The starting design is a nanobody (VHH) of 118 residues, modelled against an FeS cluster biogenesis domain-containing protein.

Target sequence: MFSISSKAAEKAKMILKQEGKEGWGLRIFSAEGYCSPSFGLDIDENPQEGDEVVEKDGLRVFMDKQTFDLLSELELDYYEDEEQEGFILKGPMPSCGPGCGGSCGV

Starting design: EVQLVESGGGLVQAGGSLRLSCAASGFTVSSNDMGWYRQAPGKQRVVVASIDTDGRTEYPDSVKGRFTISRDNAKNTVYLQMNSLKPEDTAVYYCAKIAEDPYYFDHWGQGTQVTVSS

A model of the two together, with the target as the first chain:
């Protein structure tokens, strides 16, 4: 099942407050890419009809059913190092299907 | 701050052409994989063109031969040339900065509407 780390929830609430949108939530959406789905992150005030809502530490994360199913083994986390910082999805590495060629796992 | 601003959308007759522009700020387009996606009402957002840091481009069969992605590094801008437009191409078109790691979120613009009438 999709989960949210405490660090991600804390950072998201900070960012929402900085944007003047305290009490809003995050929206995760999916897009069809060439070999694997792409994911986007947005800010939304309320869930849409038919959304799945996942809550952690007062943060609400909205997504449609399709996206929820794609994220079922993943966790929203927040990553920081010297080179990059941001939200990340943690979980099992995606594997290529037969049609993706040899780019996976490199 | 990463920002992407699409422009150039509009209404065009079938068989016509449009060129979309994506002005980028907060990063260098030539150092990142870039793409154009589209989303028709009630459908999933799907890729229609990509260009990698080496300049290699990819297109799905539905637009191959009709759409061309390019970039102008001096203007930090990505383009989508759309020729031989069909009503099925009607959608909101989004520019994206594609993350290197598939577990990172991509960055997206606000989108520009393209409507192709018969």
């Amino acid at each position: 099942m999709f989960s949210i780390s405490s660090k991600a929830a804390e950072k998201a609430k900070m960012i929402l407050k900085q944007e003047g949108k305290e009490g809003w939530g995050l929206r995760i959406f999916s897009a069809e890419g060439y070999c694997s789905p792409s994911f986007g992150l947005d800010i939304d005030e309320n869930p849409q009809e038919g959304d799945e809502v996942v809550e952690k530490d007062g943060l609400r994360v909205f997504m449609d059913k399709q996206t929820f199913d794609l994220l079922s083994e993943l966790e929203l986390d927040y990553y920081e190092d010297e080179e990059q910082e941001g939200f990340i999805l943690k979980g099992p590495m995606p594997s290529c299907g037969p049609g993706c060629g040899g780019s996976c796992g490199v | 701050e990463v920002q992407l601003v699409e422009s150039g959308g509009g209404l065009v007759q079938a068989g016509g052409s449009l060129r979309l522009s994506c002005a980028a700020s907060g990063f260098t387009v030539s150092s990142n994989d870039m793409g154009w996606y589209r989303q028709a009402p009630g459908k999933q957002r799907v890729v229609v063109a990509s260009i990698d840091t080496d300049g290699r481009t990819e297109y799905p069969d539905s637009v191959k031969g009709r759409f061309t992605i390019s970039r102008d590094n001096a203007k930090n801008t990505v383009y989508l040339q759309m020729n031989s437009l069909k009503p099925e191409d009607t959608a909101v078109y989004y520019c994206a900065k594609i993350a290197e790691d598939p577990y990172y979120f991509d960055h997206w613009g606000q989108g520009t509407q393209v409507t192709v009438s018969s």

All structures and outcomes here are computed predictions, assessed at the interface, rather than measurements. Numbering is sequential along each chain, not by an antibody scheme, and mutations always refer to the binder.

The binder meets the target largely through its framework and CDR3. Framework residues R45 and V47 form backbone hydrogen bonds with target E32, while binder Y37 and W108 rest on target A31. In CDR2, S50, E58 and Y59 gather around target Y34. In CDR3, F105 sits in a hydrophobic patch that includes target F39, L41, L76, F87, I88 and L89. Beside it, binder Y103 pairs backbone to backbone with target L89, and binder D106 does the same with target F39.

## Step 1: E58 and the CDR3 aromatics

Scored E58->F + Y103->I + Y104->L + F105->W. Predicted verdict: loss. The variant has no reliable placement, so its contacts are unknown. The mutations disturb binder residues facing target Y34, Q84 and the hydrophobic patch all at once. Tryptophan may fit poorly where F105 sits, but no single mutation can be blamed. The starting sequence remains the working design.

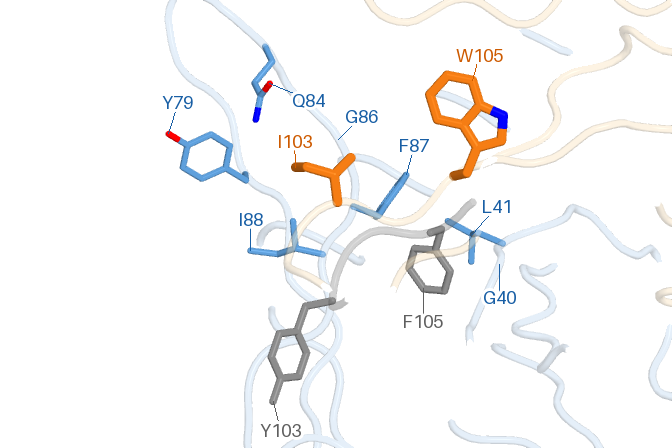
F105->W and Y103->I near target L41, F87 and I88, with old side chains gray, new ones orange and target residues blue. Dashes in these pictures mark polar contacts in a single prediction; the text goes by what most predictions agree on, which may be fewer bonds.

## Step 2: Either side of F105

Y104->S + D106->N is predicted to be beneficial for binding, relative to the working design. Binder S104 gives up tyrosine's hydrogen bond to target Q84 and only grazes target I88. Binder N106 keeps the bonds to target S38 and F39, so the negative charge looks dispensable. Nearby, binder Y103 trades target I88 for L74, and binder W108 reaches target G40, suggesting that the loop resettles. Both mutations carry forward.

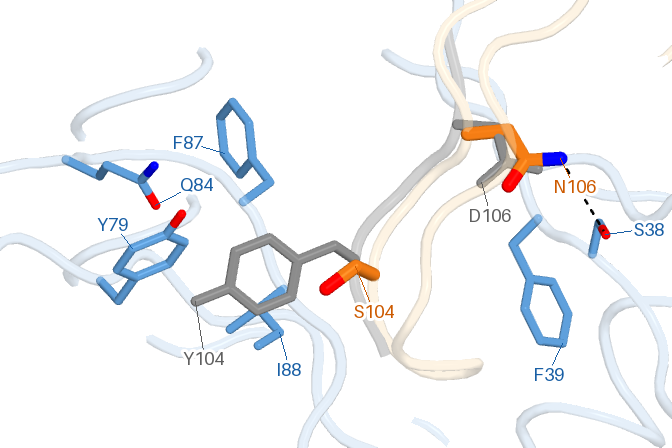
D106->N and Y104->S with target S38, F39, Q84 and I88.

## Step 3: Moving a proline

The D33->N + P102->A + Y103->P variant is scored against the working design, and its predicted binding is better. Lacking an amide hydrogen, binder P103 loses the backbone bond to target L89, but it lies against target L74, L89 and M93. Binder S104 and W108 gain hydrogen bonds to the backbone of target F39, perhaps because the relocated proline reshapes the loop. Binder A102 only brushes the target, and position 33 has no steady contact before or after. All three mutations are kept.

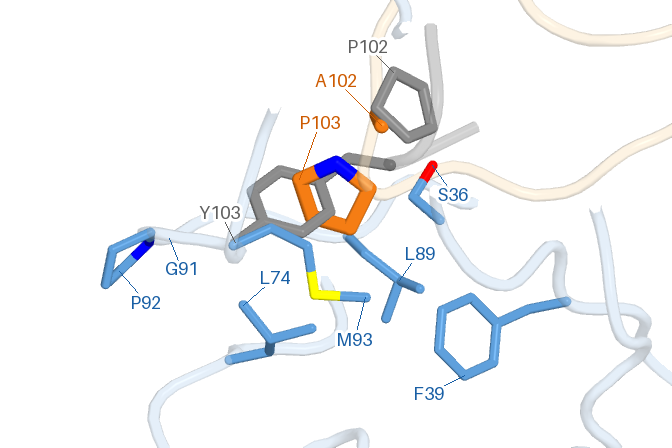
Y103->P and P102->A with target S36, L74, L89 and M93.

## Step 4: Leucine and methionine in CDR3

In the computational screen, P103->L + F105->M is predicted to weaken binding greatly. Binder M105 retains part of the hydrophobic patch but loses target I28, L76, F87 and I88. A flexible chain probably fills this site less well than a flat ring. Binder L103 restores the backbone bond to target L89, while binder S104 loses its own to target F39. Neither mutation is kept.

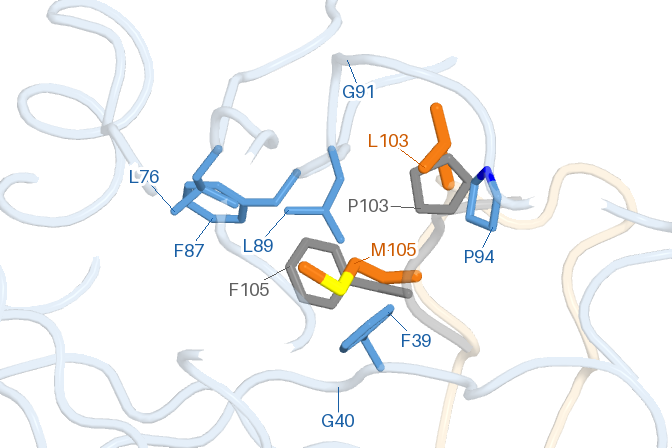
F105->M and P103->L with target F39, L76, F87 and L89.

## Step 5: Positions 103, 105 and 106

Scored P103->W + F105->V + N106->Q. Predicted verdict: a large loss. No dependable complex emerges. Valine is probably too short to span the patch that binder F105 covers, and the longer glutamine could misplace the hydrogen bond to target S38. These effects cannot be separated from the added bulk at binder position 103. The working design stands.

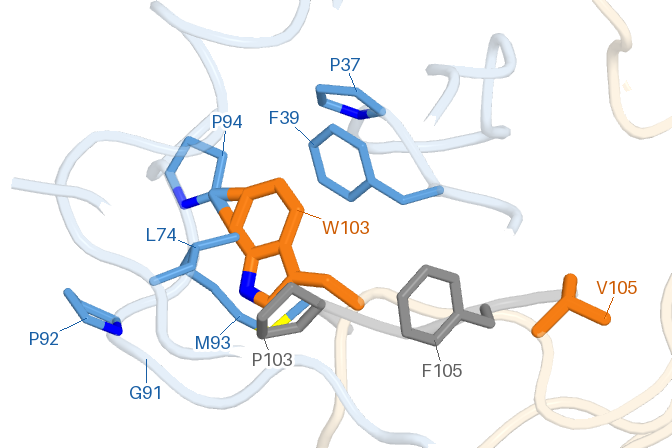
P103->W and F105->V with target F39, L74, M93 and P94.

## Step 6: Arginine and tyrosine

S50->R + F105->Y is expected to be highly detrimental to binding, relative to the working design. The variant's placement is uncertain. Tyrosine would bring a hydroxyl into the largely nonpolar surroundings of binder F105, while arginine adds length and charge where binder S50 just grazes target Y34. Either could be responsible, and both are dropped.

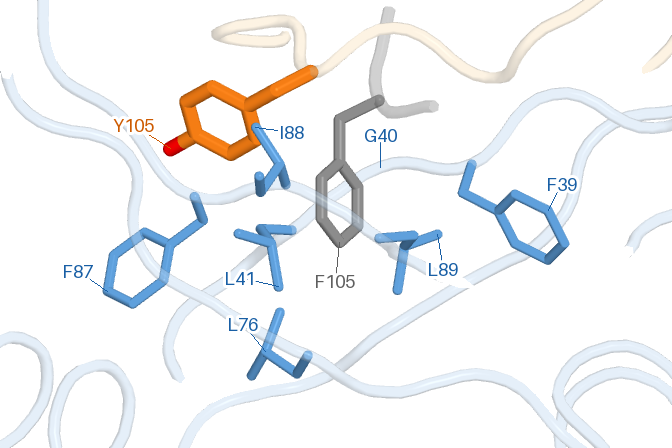
F105->Y laid onto the earlier design's pose, with target F39, L41, L76 and F87.

## Step 7: Positions 100 and 103

Compared with the working design, the E100->D + P103->F variant has worse computed binding. Binder D100 picks up only a faint contact with target V106. Binder F103 regains the backbone bond to target L89 but leaves target L74, and binder S104 and W108 lose their bonds to target F39. Binder F105 also slips off target I28, so proline may help seat its neighbours. The mutations are discarded.

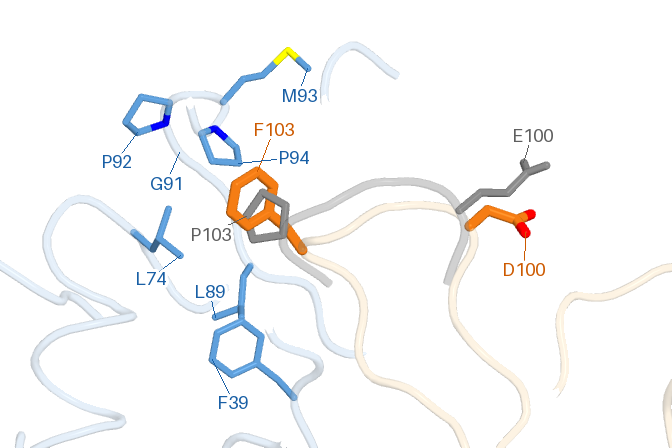
P103->F and E100->D with target F39, L74, L89 and M93.

## Step 8: Glycines in CDR3

The screen predicts that I98->G + A99->G strengthens binding. Neither original residue holds a steady contact, whereas the glycines lightly touch the target's C-terminal tail around G105 and V106. Binder N33 now hydrogen-bonds to the backbone of target C104 and leans on target V106. Removing side chains plausibly makes room for the tail, outweighing lost hydrogen bonds from binder E58 and S104. Both glycines enter the working design.

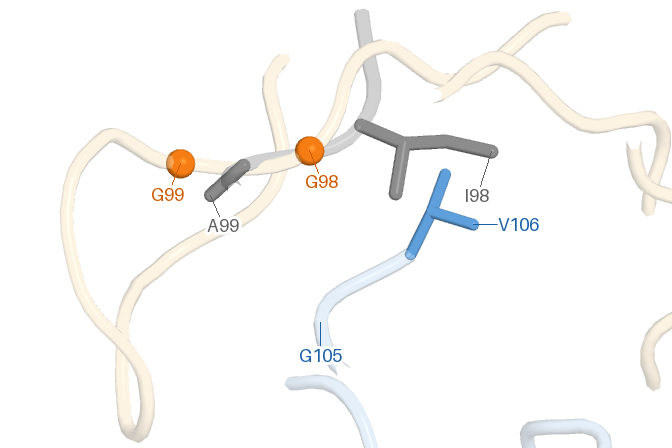
I98->G and A99->G with target G105 and V106.

## Step 9: Aspartates and prolines

Scored D54->G + G99->P + D101->N + A102->P. Predicted verdict: gain. The contacts do little to explain it. Binder positions 54 and 101 still lack steady partners, and binder P99 skims target G105 as glycine does. Binder P102 adds only glancing contacts with target P94 and G105. A stiffer loop or less negative charge could contribute. All four mutations carry forward.

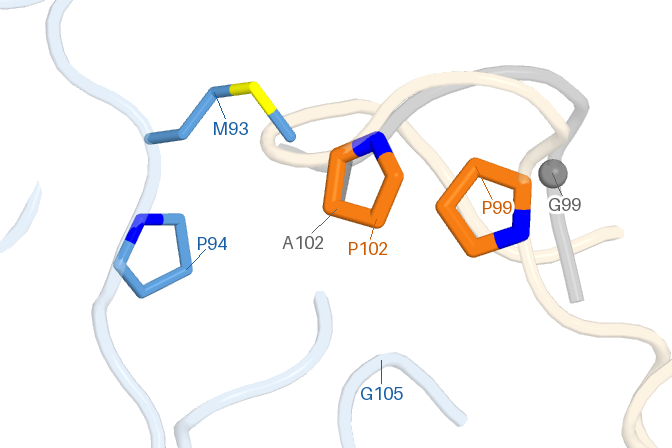
A102->P and G99->P with target M93, P94 and G105.

## Step 10: Tryptophans near the target's tail

N33->W + K97->W + P102->V is predicted to be strongly detrimental to binding. None of the new residues finds a steady partner. The hold of binder N33 on target C104 and V106 disappears, and binder Y37 also lets go of target V106 and G33. The large rings may keep the tail from settling against the binder. The working design is unchanged.

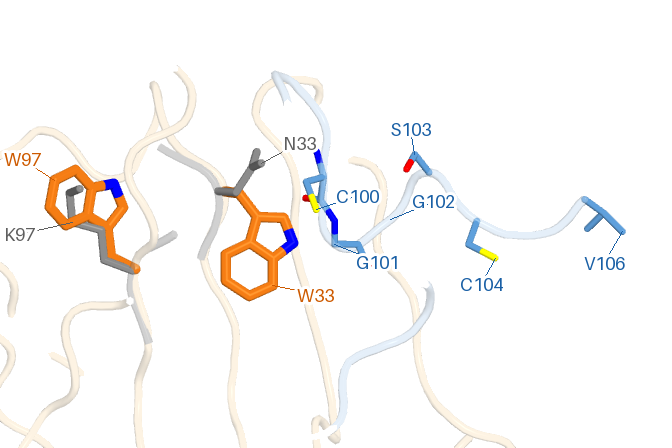
N33->W and K97->W with target S103, C104 and V106.

## Step 11: CDR1 and CDR2

The G35->V + D52->N + E58->R variant is judged far worse than the working design in predicted binding. It cannot be placed with confidence. Beforehand, binder E58 hydrogen-bonds to target Y34, binder D52 rests on target G102, and binder G35 lies near target V106. Reversing the charge at 58 or crowding the tail with valine could upset this arrangement. None is kept.

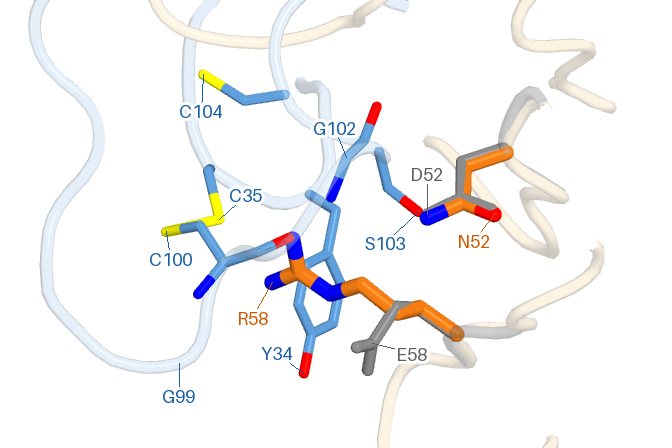
E58->R and D52->N laid onto the earlier design's pose, with target Y34, G102 and S103.

## Step 12: Positions 33 and 103

In the screen, N33->D + P103->N is predicted to weaken binding. Binder D33 still touches target V106 but loses the bond to the backbone of target C104, possibly because aspartate lacks asparagine's side-chain donor. Binder N103 forms a backbone bond with target L89 but gives up proline's packing against target L74 and P94. Both mutations are set aside.

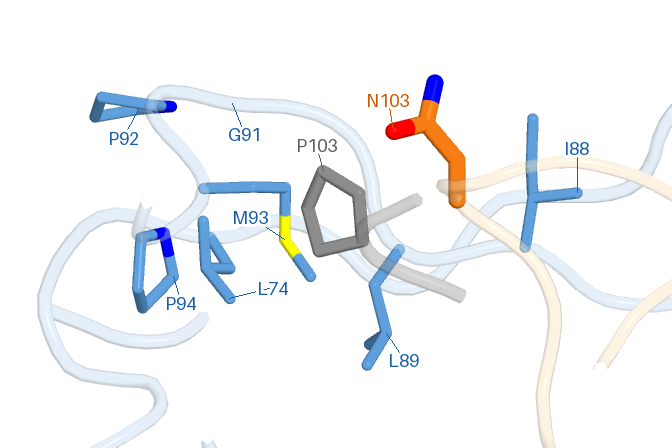
P103->N with target L74, L89 and P94.

## Step 13: Arginines in CDR1 and CDR3

Scored N33->I + G35->R + E58->D + F105->R. Predicted verdict: a large loss. There is no trustworthy pose to inspect. Arginine at binder position 105 would put a charge into the hydrophobic patch, which is generally costly. The other mutations could also disturb contacts with the target's tail and target Y34. The working design stays.

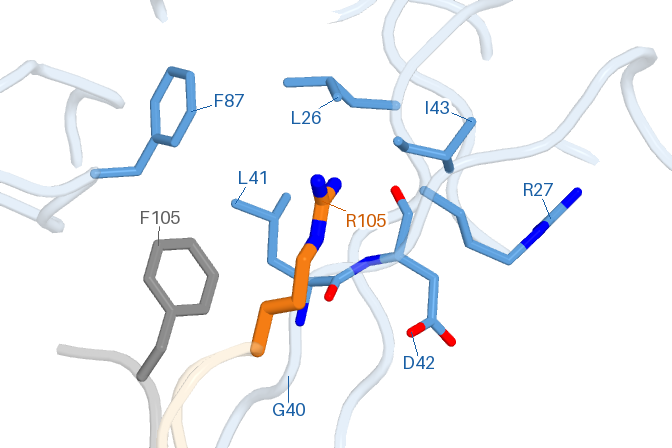
F105->R laid onto the earlier design's pose, with target G40, L41, D42 and F87.

## Step 14: A pair of lysines

Relative to the working design, E58->K + P102->K is expected to harm binding severely. The modelled complex is too uncertain to assign contacts. Lysine cannot accept a hydrogen bond from target Y34 as binder E58 may, and replacing binder P102 could loosen CDR3 near target M93 and P94. Neither lysine is retained.

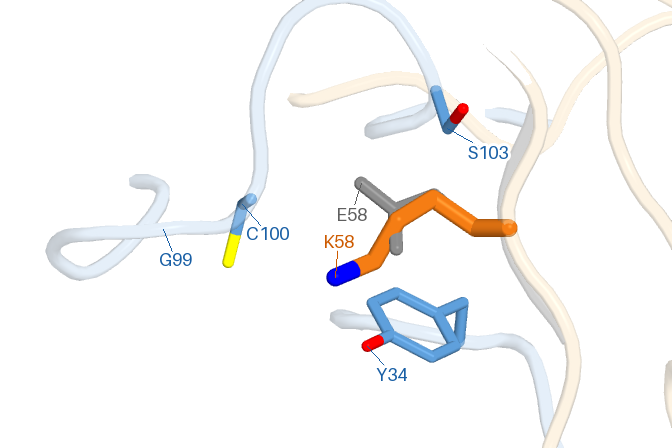
E58->K laid onto the earlier design's pose, with target Y34, C100 and S103.

## Step 15: Positions 33, 102 and 104

The N33->V + P102->F + S104->W variant is scored against the working design, and its modelled binding is far worse. No convincing placement is found. Binder P102 and S104 touch the target only lightly, but that need not mean there is room for large rings. Valine also removes the amide of binder N33, the likely partner of target C104. All three are dropped.

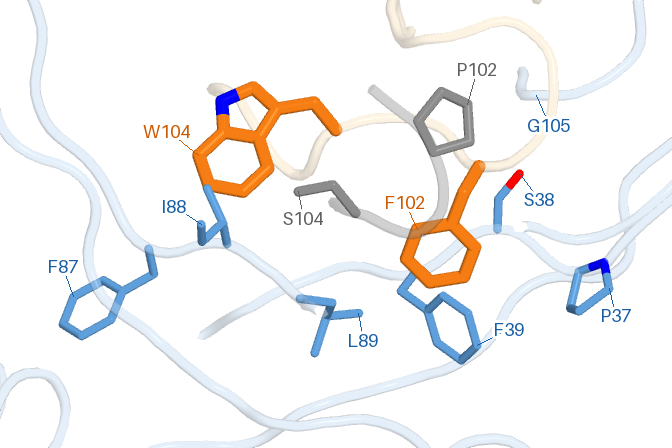
P102->F and S104->W laid onto the earlier design's pose, with target F39, F87, I88 and L89.

## Step 16: Rings at 103 and 106

The screen predicts that P103->Y + N106->H weakens binding sharply. Binder H106 keeps the bonds to target S38 and F39 and adds one to target V106. Binder Y103 bonds to target L89 but leaves target L74 and P94. Farther away, binder E58 swaps its side-chain bond to target Y34 for one through its backbone. These mixed changes do not explain so large a drop. The working design is retained.

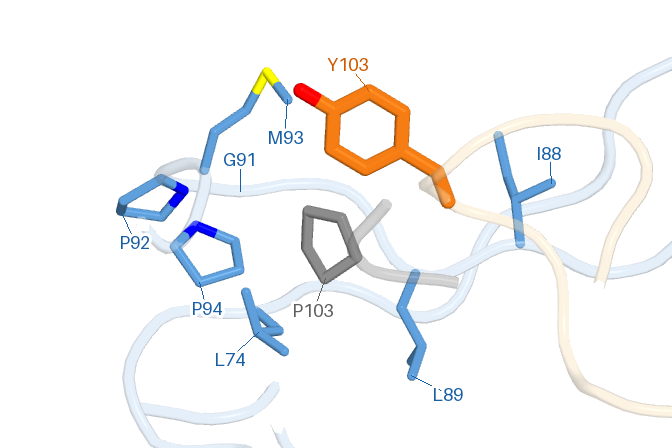
P103->Y with target L74, L89, M93 and P94.

## Step 17: CDR2 and CDR3

Scored D52->Y + E58->K + P103->A + F105->Y. Predicted verdict: a large loss. The variant has no reliable pose. Binder K58 and Y105 recur from steps 14 and 6, again raising the possibility of a broken bond to target Y34 and a poorly accommodated hydroxyl. Neither is tested alone, so the cause stays open. Nothing carries forward.

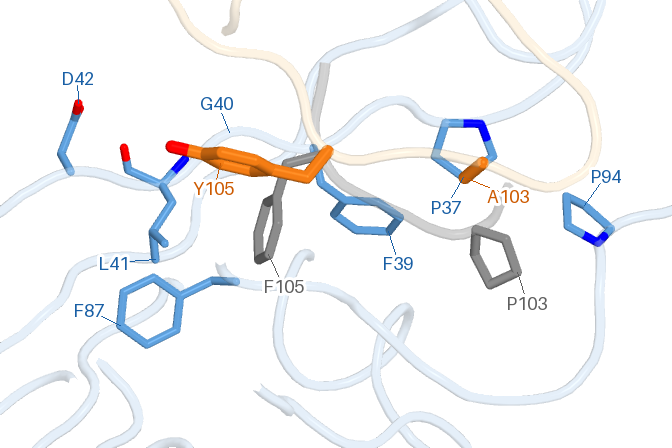
F105->Y and P103->A laid onto the earlier design's pose, with target F39, L41, F87 and P94.

## Step 18: Glycines to aromatics

G35->F + G98->Y is predicted to be very detrimental to binding. Binder Y98 presses against target C104 and G105, but binder F35 finds no steady contact, and binder N33 loses its hold on target C104 and V106. The added bulk seems to displace the tail from the space the glycines leave. Both mutations are rejected.

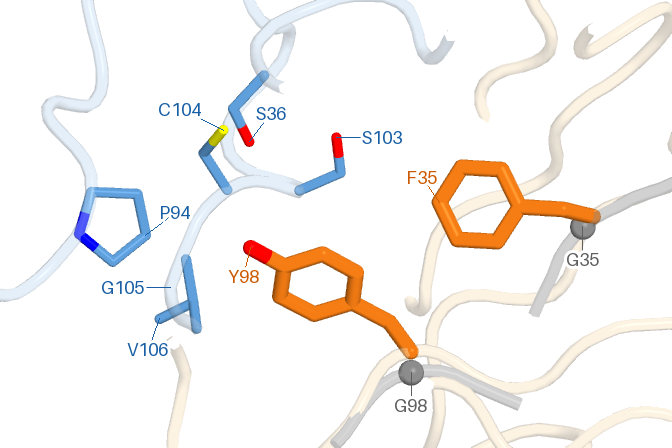
G98->Y and G35->F with target C104, G105 and V106.

## The resulting design

The best design overall is the one from step 9. Its modelled interface is confident, and its predicted binding is far better than that of the start. It carries D33->N + D54->G + I98->G + A99->P + D101->N + Y103->P + Y104->S + D106->N, with position 102 back at its original proline.

Final design: EVQLVESGGGLVQAGGSLRLSCAASGFTVSSNNMGWYRQAPGKQRVVVASIDTGGRTEYPDSVKGRFTISRDNAKNTVYLQMNSLKPEDTAVYYCAKGPENPPSFNHWGQGTQVTVSS

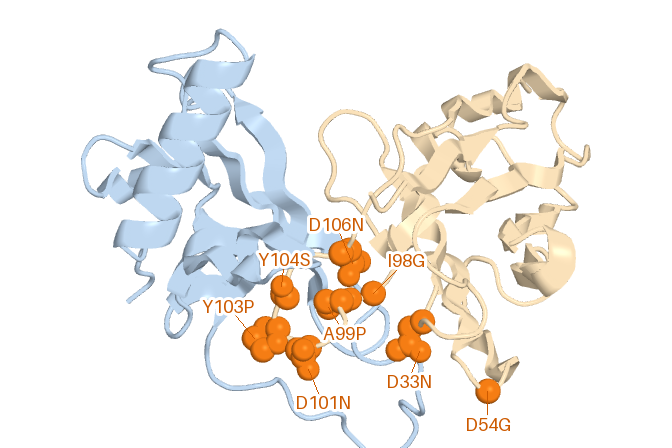
The whole final complex, with the target pale blue, the binder pale orange and side chains that differ from the start as orange spheres.

## What the target wants

Every step combines mutations, so preferences at single positions are inferences. The predictions favor phenylalanine at binder position 105, spread across the hydrophobic patch around target F39, L41, F87 and L89. Every variant replacing it fares worse, even with another aromatic. Around it they favor proline at 103 against target L74 and P94, a small serine at 104, and asparagine at 106 bonding to target S38 and F39.

Framework residues Y37, Q44 to V47 and W108 cover the target surface around F29 to Y34, though none is varied here. Glutamate at binder position 58 is favored beside target Y34. For the target's tail, the predictions favor asparagine at binder position 33 as a hydrogen-bond partner, glycines at 35 and 98 to leave room, and a CDR3 with prolines at 99 and 102.

They disfavor bulky side chains along that tail, positive charge at binder position 58, and giving up binder P103 just to recover a backbone bond with target L89.